The target, a head-tail adaptor protein, had this sequence: MRDPRKNPVPGDVLTRFGTTREVTATKQNDRGTVTNVVYRHPAVDLPETEATIASWRGWAKQDAMVVREGTA

The starting binder, an antibody Fv, had these heavy and light chains: VH: QVQLVQSGAEVKKPGSSVKVSCKASGYTITDKVIHWVRQAPGQGLEWIGVIFPEEDNDAYNQKFKGRATITADKSTSTAYMELSSLRSEDTAVYYCARPANPYYYNEKSQGVWGQGTLVTVSS VL: QIQLTQSPSSLSASVGDRVTITCSASSSISYVYWYQQKPGKAPKAWIYKTSILESGVPSRFSGSGSGTDYTLTISSLQPEDFATYYCQQIKHFPATFGGGTKVEIK

Co-folded model of the target and the binder:
């Protein structure tokens, strides 16, 4: 079973106490491994933000809840 | 029992700076996203800005860009707002606040305001 | 910037009256927050996401609206409801507040 906290795909929406993130894209290396996650904040209009997959996972493990899974 | 506790009132001269602190307590999950708002005597509420420290991202009201700096200290769960080049019209109560999270539907989503910090700028 | 215009700016009503406060946005927004502020006190979070009451807010309060037009309604005004009420949008930076509606009890 895919866990959006570890393996995000476009359309995933996760929320933590104070922030919500919606994945808009992922970036991969030449082997197809996800290296970066591009996301926006659906609660506020900010430019899209890009995080490394490690930074995403670090944020998500601090009690983030999955609001919606994407279908990519 | 989520609380935002602010530093005490300050009296400042024109041209100086003030730094107001806002400490979060009463929850086990730290979120450093804190908004700052001010209210001049007898006036309405005015948004100053917000910082997303985990994302190295911020947003400021253009009126205060260049004078306002919002920061956070992860180790103490404290946010700060510094306003420089103070003028008499900066006299106001300054609030930190966390708006309710529109994607949570429980007590964690509750909006919280600090008690306010009066900053008086007099010549 | 999205300007929020609250109406009326003040009102005086009797205990038991139905009170409606409006908040009109200069362009379409997704939702509003509402805050209650009593004299000398910090604002309190009151309603979020247009219609969801914060914990401890009496059920006589309700919120509704969409697009540019939002309302806060008190179905049966009580003496403790004397306060100024503000609407806010934060989705479109810079976040903006309405000018406030002062509710006085006759």
């Amino acid at each position: 079973m895919r866990d959006p906290r570890k393996n995000p795909v476009p359309g995933d929406v996760l929320t933590r106490f104070g922030t919500t993130r919606e994945v808009t894209a992922t970036k991969q290396n030449d082997r197809g491994t996800v290296t970066n996650v591009v996301y926006r904040h659906p609660a506020v209009d900010l430019p899209e933000t890009e995080a490394t997959i490690a930074s995403w996972r670090g944020w998500a493990k601090q009690d983030a809840m999955v609001v919606r899974e994407g279908t990519a | 029992q989520v609380q935002l506790v602010q530093s005490g009132a300050e009296v400042k001269k024109p041209g100086s700076s003030v730094k107001v602190s806002c400490k979060a307590s009463g929850y086990t999950i730290t979120d450093k996203v804190i908004h700052w708002v001010r209210q001049a005597p007898g006036q309405g509420l005015e948004w100053i800005g917000v910082i997303f420290p985990e994302e190295d991202n911020d947003a400021y009201n253009q009126k205060f860009k260049g004078r306002a700096t919002i920061t956070a200290d992860k180790s103490t769960s404290t946010a700060y707002m510094e306003l420089s080049s103070l003028r008499s019209e900066d006299t106001a109560v300054y609030y930190c606040a966390r708006p309710a999270n529109p994607y949570y539907y429980n007590e964690k989503s509750q909006g919280v305001w600090g008690q306010g910090t009066l900053v008086t700028v007099s010549s | 910037q999205i300007q929020l215009t609250q109406s009326p700016s003040s009102l005086s009503a009797s205990v038991g009256d139905r009170v409606t406060i409006t908040c009109s946005a200069s362009s379409s927004i997704s939702y509003v927050y509402w805050y209650q502020q009593k004299p000398g006190k910090a604002p309190k979070a009151w309603i979020y996401k247009t219609s969801i009451l914060e914990s401890g807010v009496p059920s006589r309060f309700s919120g509704s609206g969409s697009g540019t037009d939002y309302t806060l309604t008190i179905s049966s005004l009580q003496p403790e409801d004397f306060a100024t009420y503000y609407c806010q949008q934060i989705k479109h930076f810079p976040a903006t507040f309405g000018g406030g509606t002062k509710v006085e009890i006759k």

The site combined strand residues, including target T15, R16, T19, T20, R21, Y39 and T49, with a turn at F17 and G18 and a loop from H41 to P47. The heavy chain covered the strands, the turn and part of the loop, while the light chain met target P42 to L46. Numbering is sequential along each chain and follows no antibody scheme. All structures and binding outcomes here were computed, and none came from an experiment.

The first candidate, heavy D58N, was set against the starting design, and its predicted binding was indistinguishable. The aspartate had no steady contact with the target, and the asparagine only grazed target L46. Removing a negative charge at this fringe position apparently mattered little, and the starting design was kept.

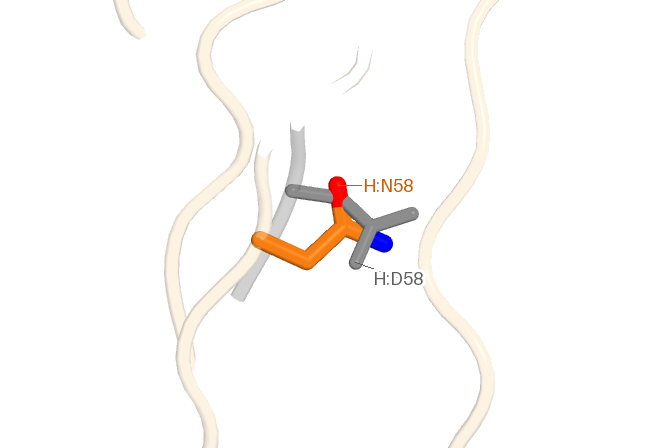
Heavy D58N is shown with the old side chain gray and the new one orange; target residues, blue in other close-ups, were too distant to draw. Here and below, any dashes link polar atoms that lie close in one sampled model; the text counts only contacts that most of the models share.

The candidate with heavy N57V and light F93L was predicted to bind more tightly than the starting design. Heavy N57 had only brushed target L46 and T49, whereas valine packed against L46. Light F93 had rested on target V44 and L46, and the smaller leucine kept only V44. Because the replacements came together, neither could take the credit alone. Both were carried forward.

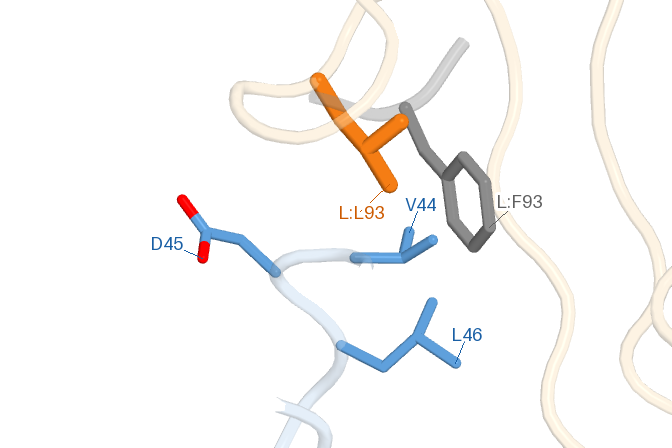
Light F93L is shown beside target V44, D45 and L46.

Modelled in complex with the target, heavy F52L seemed a stronger binder than the best design so far. Phenylalanine had packed against target L46, while leucine reached T19 and H41 as well. Light K91 also gained a salt bridge to target D45. A branched side chain may have fitted between the target's strand and loop better than a flat ring. The leucine was kept.

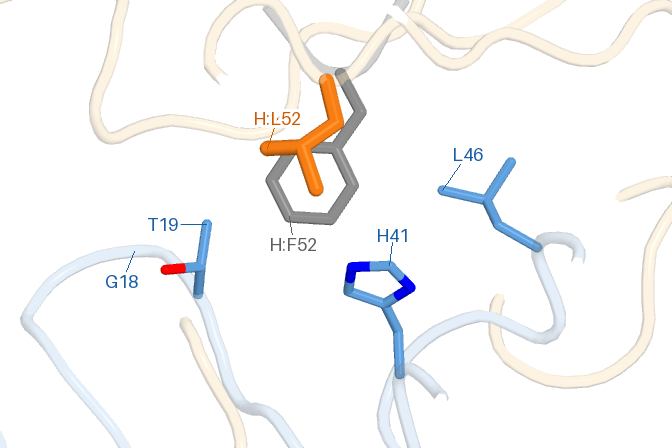
Heavy F52L is shown among target G18, T19, H41 and L46.

When heavy V57N restored the original asparagine, predicted binding went up. Like valine, asparagine lay against target L46, but its amide added hydrogen bonds to target T49 and the backbone of P47, which plausibly explained the gain. This suggested that light F93L had driven the earlier paired improvement, although the intervening change at heavy 52 left that uncertain. Heavy N57 was carried forward.

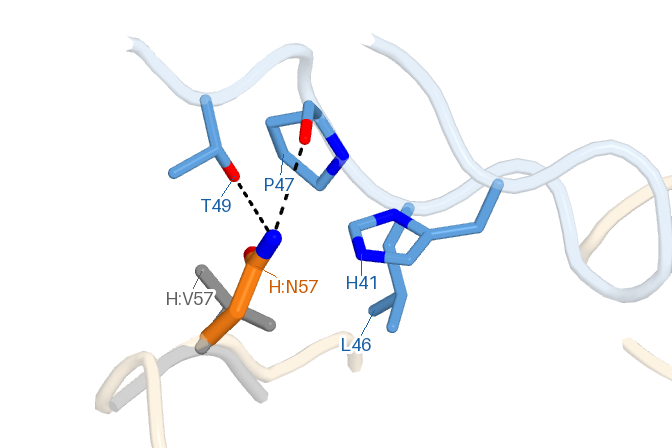
Heavy V57N is shown with target H41, L46, P47 and T49.

Checked in silico, heavy E55S looked like a large downgrade. The glutamate, in CDR-H2, had formed a salt bridge with target R21 and hydrogen bonds to Y39, H41 and T49. Serine merely packed against target T49. It was probably too short to reach the rest of this polar cluster, and it had no charge to pair with the arginine. Glutamate stayed.

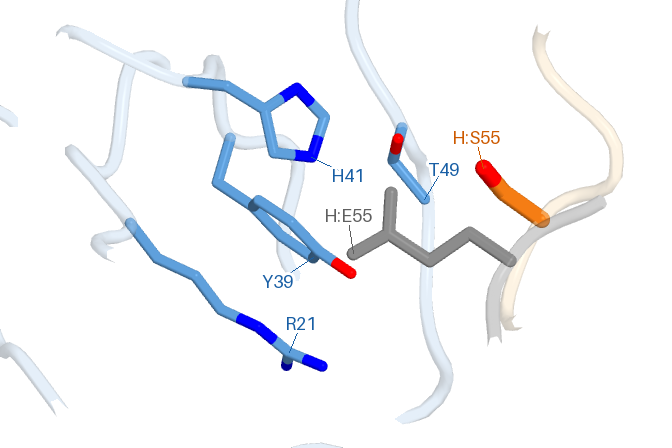
Heavy E55S is shown with target R21, Y39, H41 and T49.

Heavy D58K was compared with the best design so far, and its computed binding was superior. Both side chains only skimmed target L46 and P47, so the contacts did not explain the result. Since neutral asparagine had made no difference earlier, a longer-range attraction between lysine and acidic target residues was one possibility. The lysine was retained.

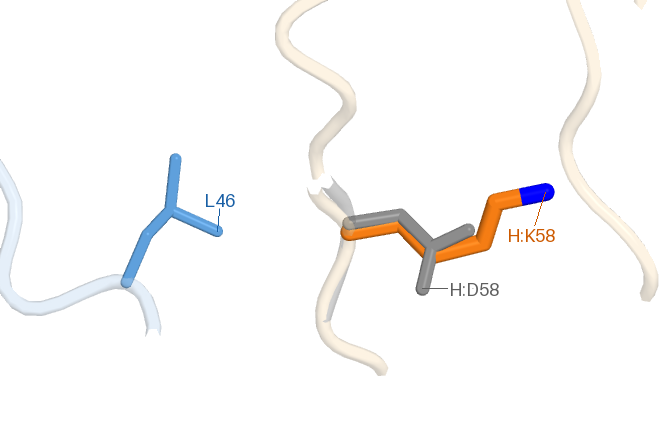
Heavy D58K is shown near target L46.

The heavy N101H candidate was predicted to bind far less tightly than the best design so far. From CDR-H3, asparagine had hydrogen-bonded to target T15, T20 and the backbone of R16. Histidine kept the T20 bond but traded the others for packing against target G18 and T19 and a bond to the T19 backbone. The larger ring apparently could not reproduce the amide's geometry, and the replacement was dropped.

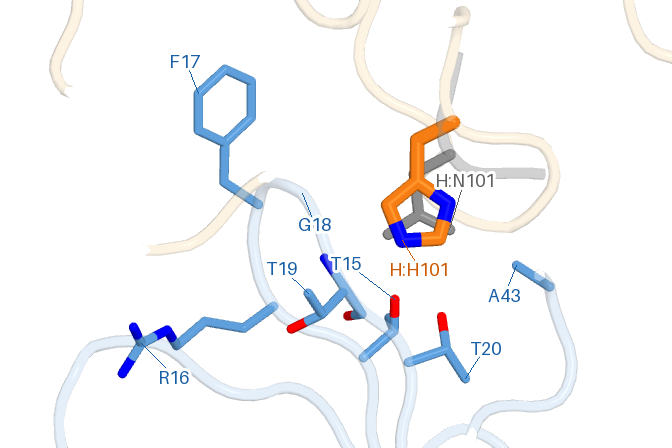
Heavy N101H is shown with target T15 through T20 and A43.

In the modelled complex, heavy L52G with heavy K58Q seemed a much weaker binder. Leucine had packed against target T19 and H41, whereas glycine, lacking a side chain, only grazed L46. Glutamine at heavy 58 remained peripheral, as lysine had been. Lost packing was a plausible cause, but the favorable lysine disappeared too, so the effects could not be separated. Neither replacement was kept.

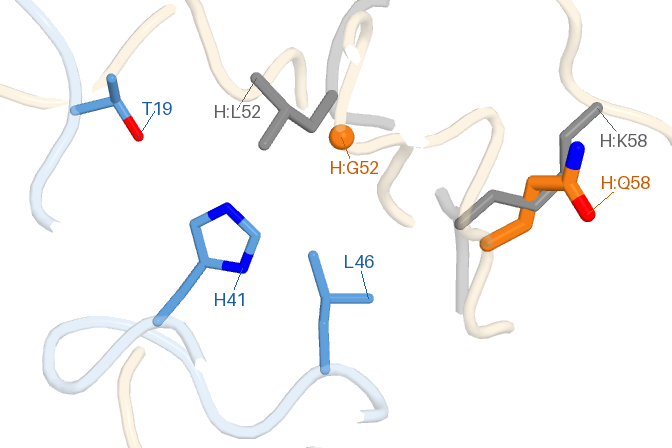
Heavy L52G and heavy K58Q are shown with target T19, H41 and L46.

With heavy L52P and heavy N101Y, predicted binding fell sharply. This candidate could not be placed reliably on the target, so its contacts were unknown. Proline might have distorted CDR-H2 where leucine had met target T19 and H41, and tyrosine might have crowded the spot where asparagine had bonded to target T15, R16 and T20. The best design so far was unchanged.

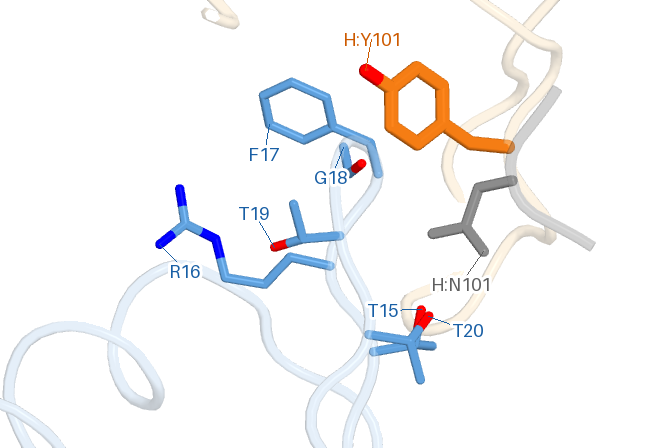
Heavy N101Y is laid onto the earlier design's pose, beside target T15 through T20.

Evaluated by computation, heavy N57F with heavy Y103N looked like a major step down. Again, no dependable binding arrangement emerged. Phenylalanine lacked the amide that had bonded to target P47 and T49, while asparagine lacked the broad ring that had covered target T20, P42, A43 and V67. Either loss could have been responsible, and both replacements were discarded.

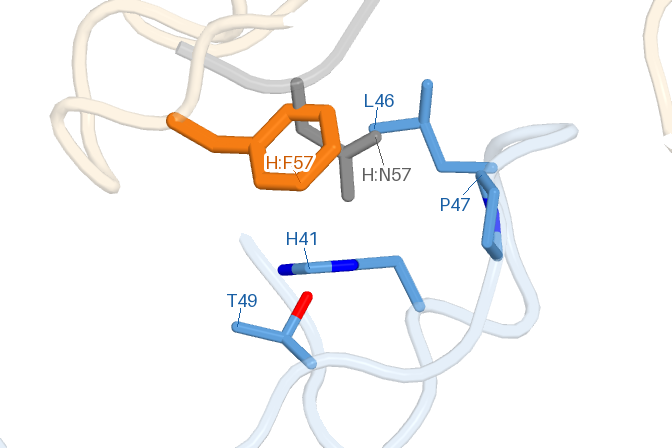
Heavy N57F is shown with target H41, L46, P47 and T49.

Light L93Y was set against the best design so far, and its predicted binding was far inferior. Tyrosine kept leucine's packing against target V44, D45 and L46 and added hydrogen bonds to D45. However, nearby light K91 lost its salt bridge and backbone hydrogen bond to D45, along with its packing against target A43. The bulkier residue seemed to have gained contacts at its neighbor's expense, and leucine stayed.

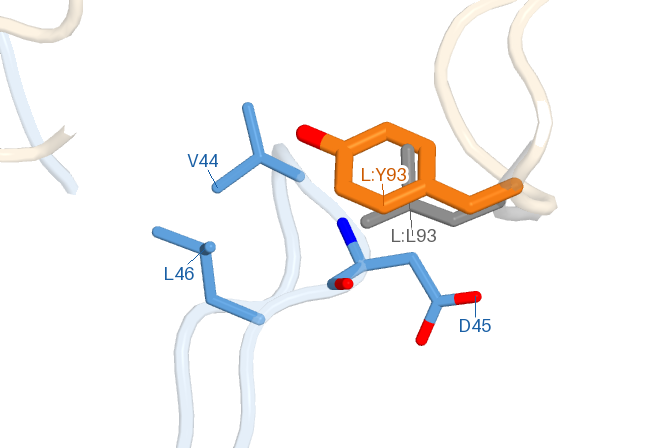
Light L93Y is shown beside target V44, D45 and L46.

The heavy N101V candidate was computed to bind much less tightly. Valine touched target G18, but its side chain could make none of asparagine's hydrogen bonds to T15, R16 and T20. Heavy Y104 also lost its packing against target R16. Together with the histidine result, this suggested that the position needed both compactness and well-placed polar groups. Asparagine was retained.

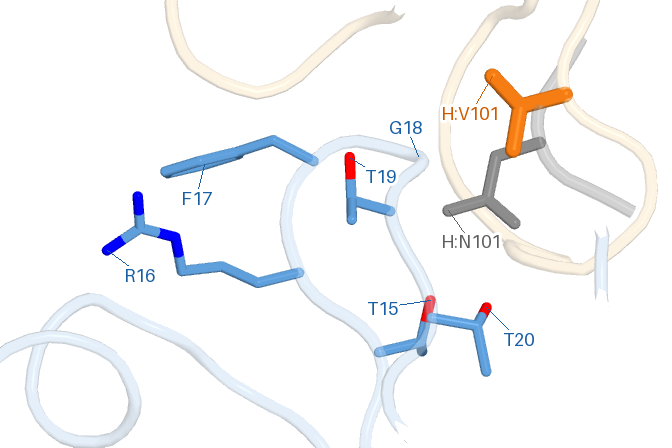
Heavy N101V is shown against target T15 through T20.

Modelled with the target, heavy E54L with heavy R98N seemed a stronger binder. Heavy E54 had formed a salt bridge with target R21, whereas leucine only brushed R21 and W59. Neither residue at heavy 98 made a steady target contact. The contacts therefore offered no explanation, and neither replacement was tested alone. Both entered the best design so far.

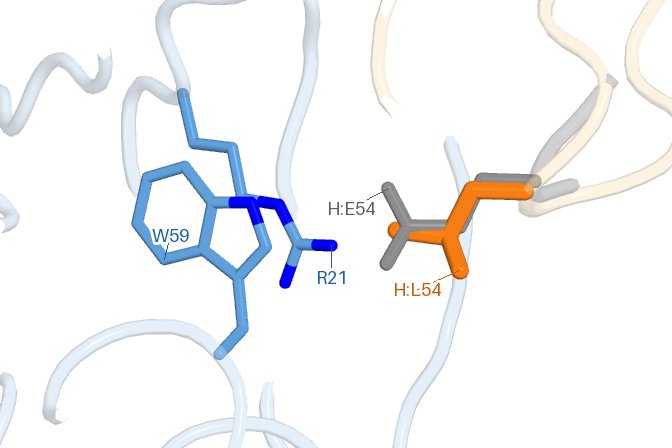
Heavy E54L is shown near target R21 and W59.

When heavy N57I and heavy Y104M were made together, predicted binding dropped steeply. Isoleucine packed against target L46 and T49 but lost the hydrogen bonds to P47 and T49. Methionine kept tyrosine's contact with target F17 but not those with R16 and M65. Heavy D31 and K32 also lost contacts. Any of these losses could have contributed, and the pair was set aside.

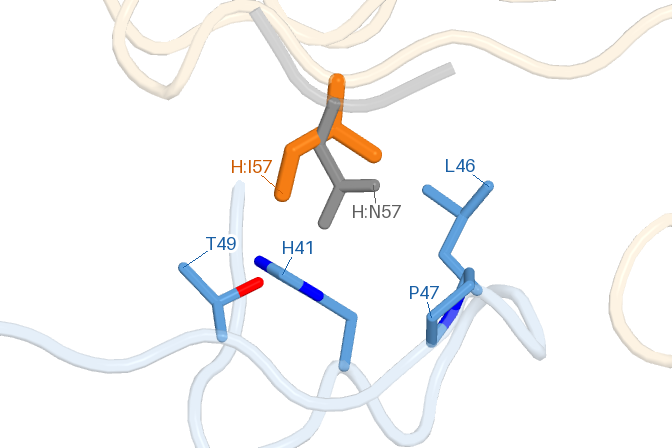
Heavy N57I is shown with target H41, L46, P47 and T49.

Checked in silico, heavy P102M looked like a severe downgrade. Both residues packed against target A43, but adjacent heavy N101 lost its bond to the target R16 backbone, even as heavy Y103 gained contact with target T15. Proline restricts the backbone, so it may have held CDR-H3 in a shape that positioned the asparagine. The proline was kept.

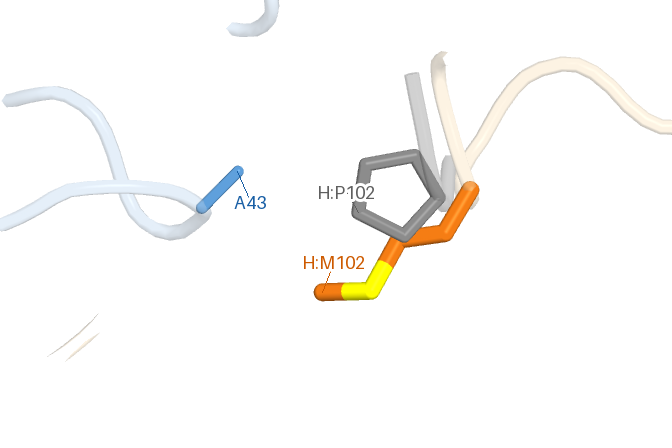
Heavy P102M is shown next to target A43.

Heavy E55D was compared with the best design so far, and its modelled binding was inferior. Aspartate preserved the salt bridge to target R21 and the hydrogen bonds to Y39 and H41, but lost the bond to T49. The penalty was milder than serine's had been, suggesting that charge did part of the work and glutamate's extra reach added to it. Glutamate remained.

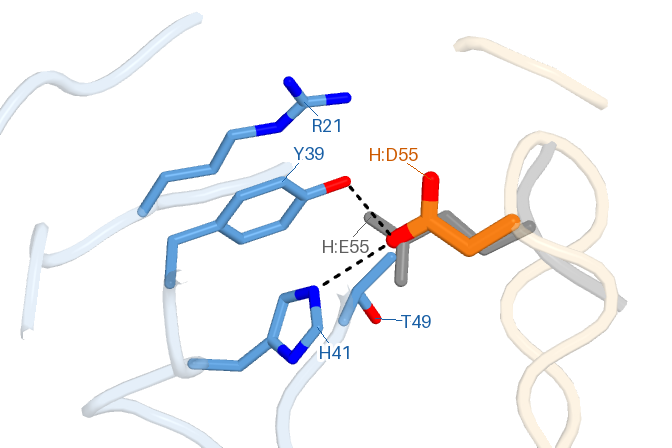
Heavy E55D is shown with target R21, Y39, H41 and T49.

The best design overall carried heavy F52L, E54L, D58K and R98N with light F93L. It was predicted to bind far better than the start, through a confidently modelled interface.

Its sequence was: VH: QVQLVQSGAEVKKPGSSVKVSCKASGYTITDKVIHWVRQAPGQGLEWIGVILPLEDNKAYNQKFKGRATITADKSTSTAYMELSSLRSEDTAVYYCANPANPYYYNEKSQGVWGQGTLVTVSS VL: QIQLTQSPSSLSASVGDRVTITCSASSSISYVYWYQQKPGKAPKAWIYKTSILESGVPSRFSGSGSGTDYTLTISSLQPEDFATYYCQQIKHLPATFGGGTKVEIK

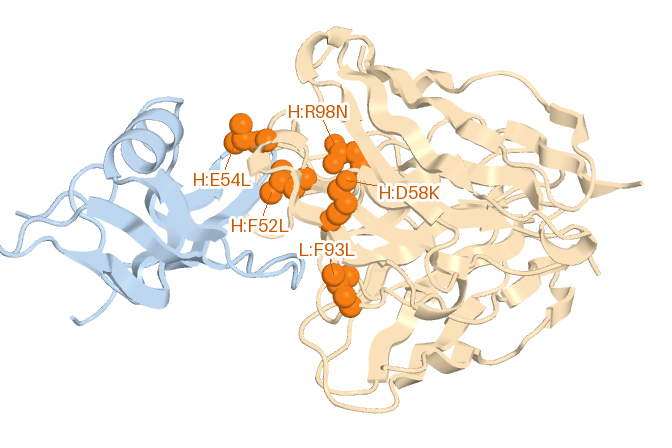
The whole final complex is shown with the target pale blue, the binder pale orange and the side chains that differ from the start as orange spheres.

Against this target, the predictions favored polar side chains of just the right length. Heavy 55 did best as glutamate, spanning target R21, Y39, H41 and T49. Asparagine suited heavy 101, along the target's T15 to T20 segment, with proline beside it at heavy 102. Asparagine also suited heavy 57, where it bonded to target P47 and T49.

For packing, the predictions favored leucine at heavy 52, against target T19 and H41, and at light 93, where it left light K91 free to engage target D45. Heavy Y103 and Y104 supplied broad aromatic contacts, though each was replaced only as part of a pair, and heavy D31 held target R16, T19 and W59 but was never varied. At the margins, lysine was preferred at heavy 58, and heavy L54 and N98 were favored jointly. The computed results argued against shortening heavy 55, putting a ring or a nonpolar side chain at heavy 101, removing the proline at heavy 102, or placing aromatic bulk at heavy 52 or light 93.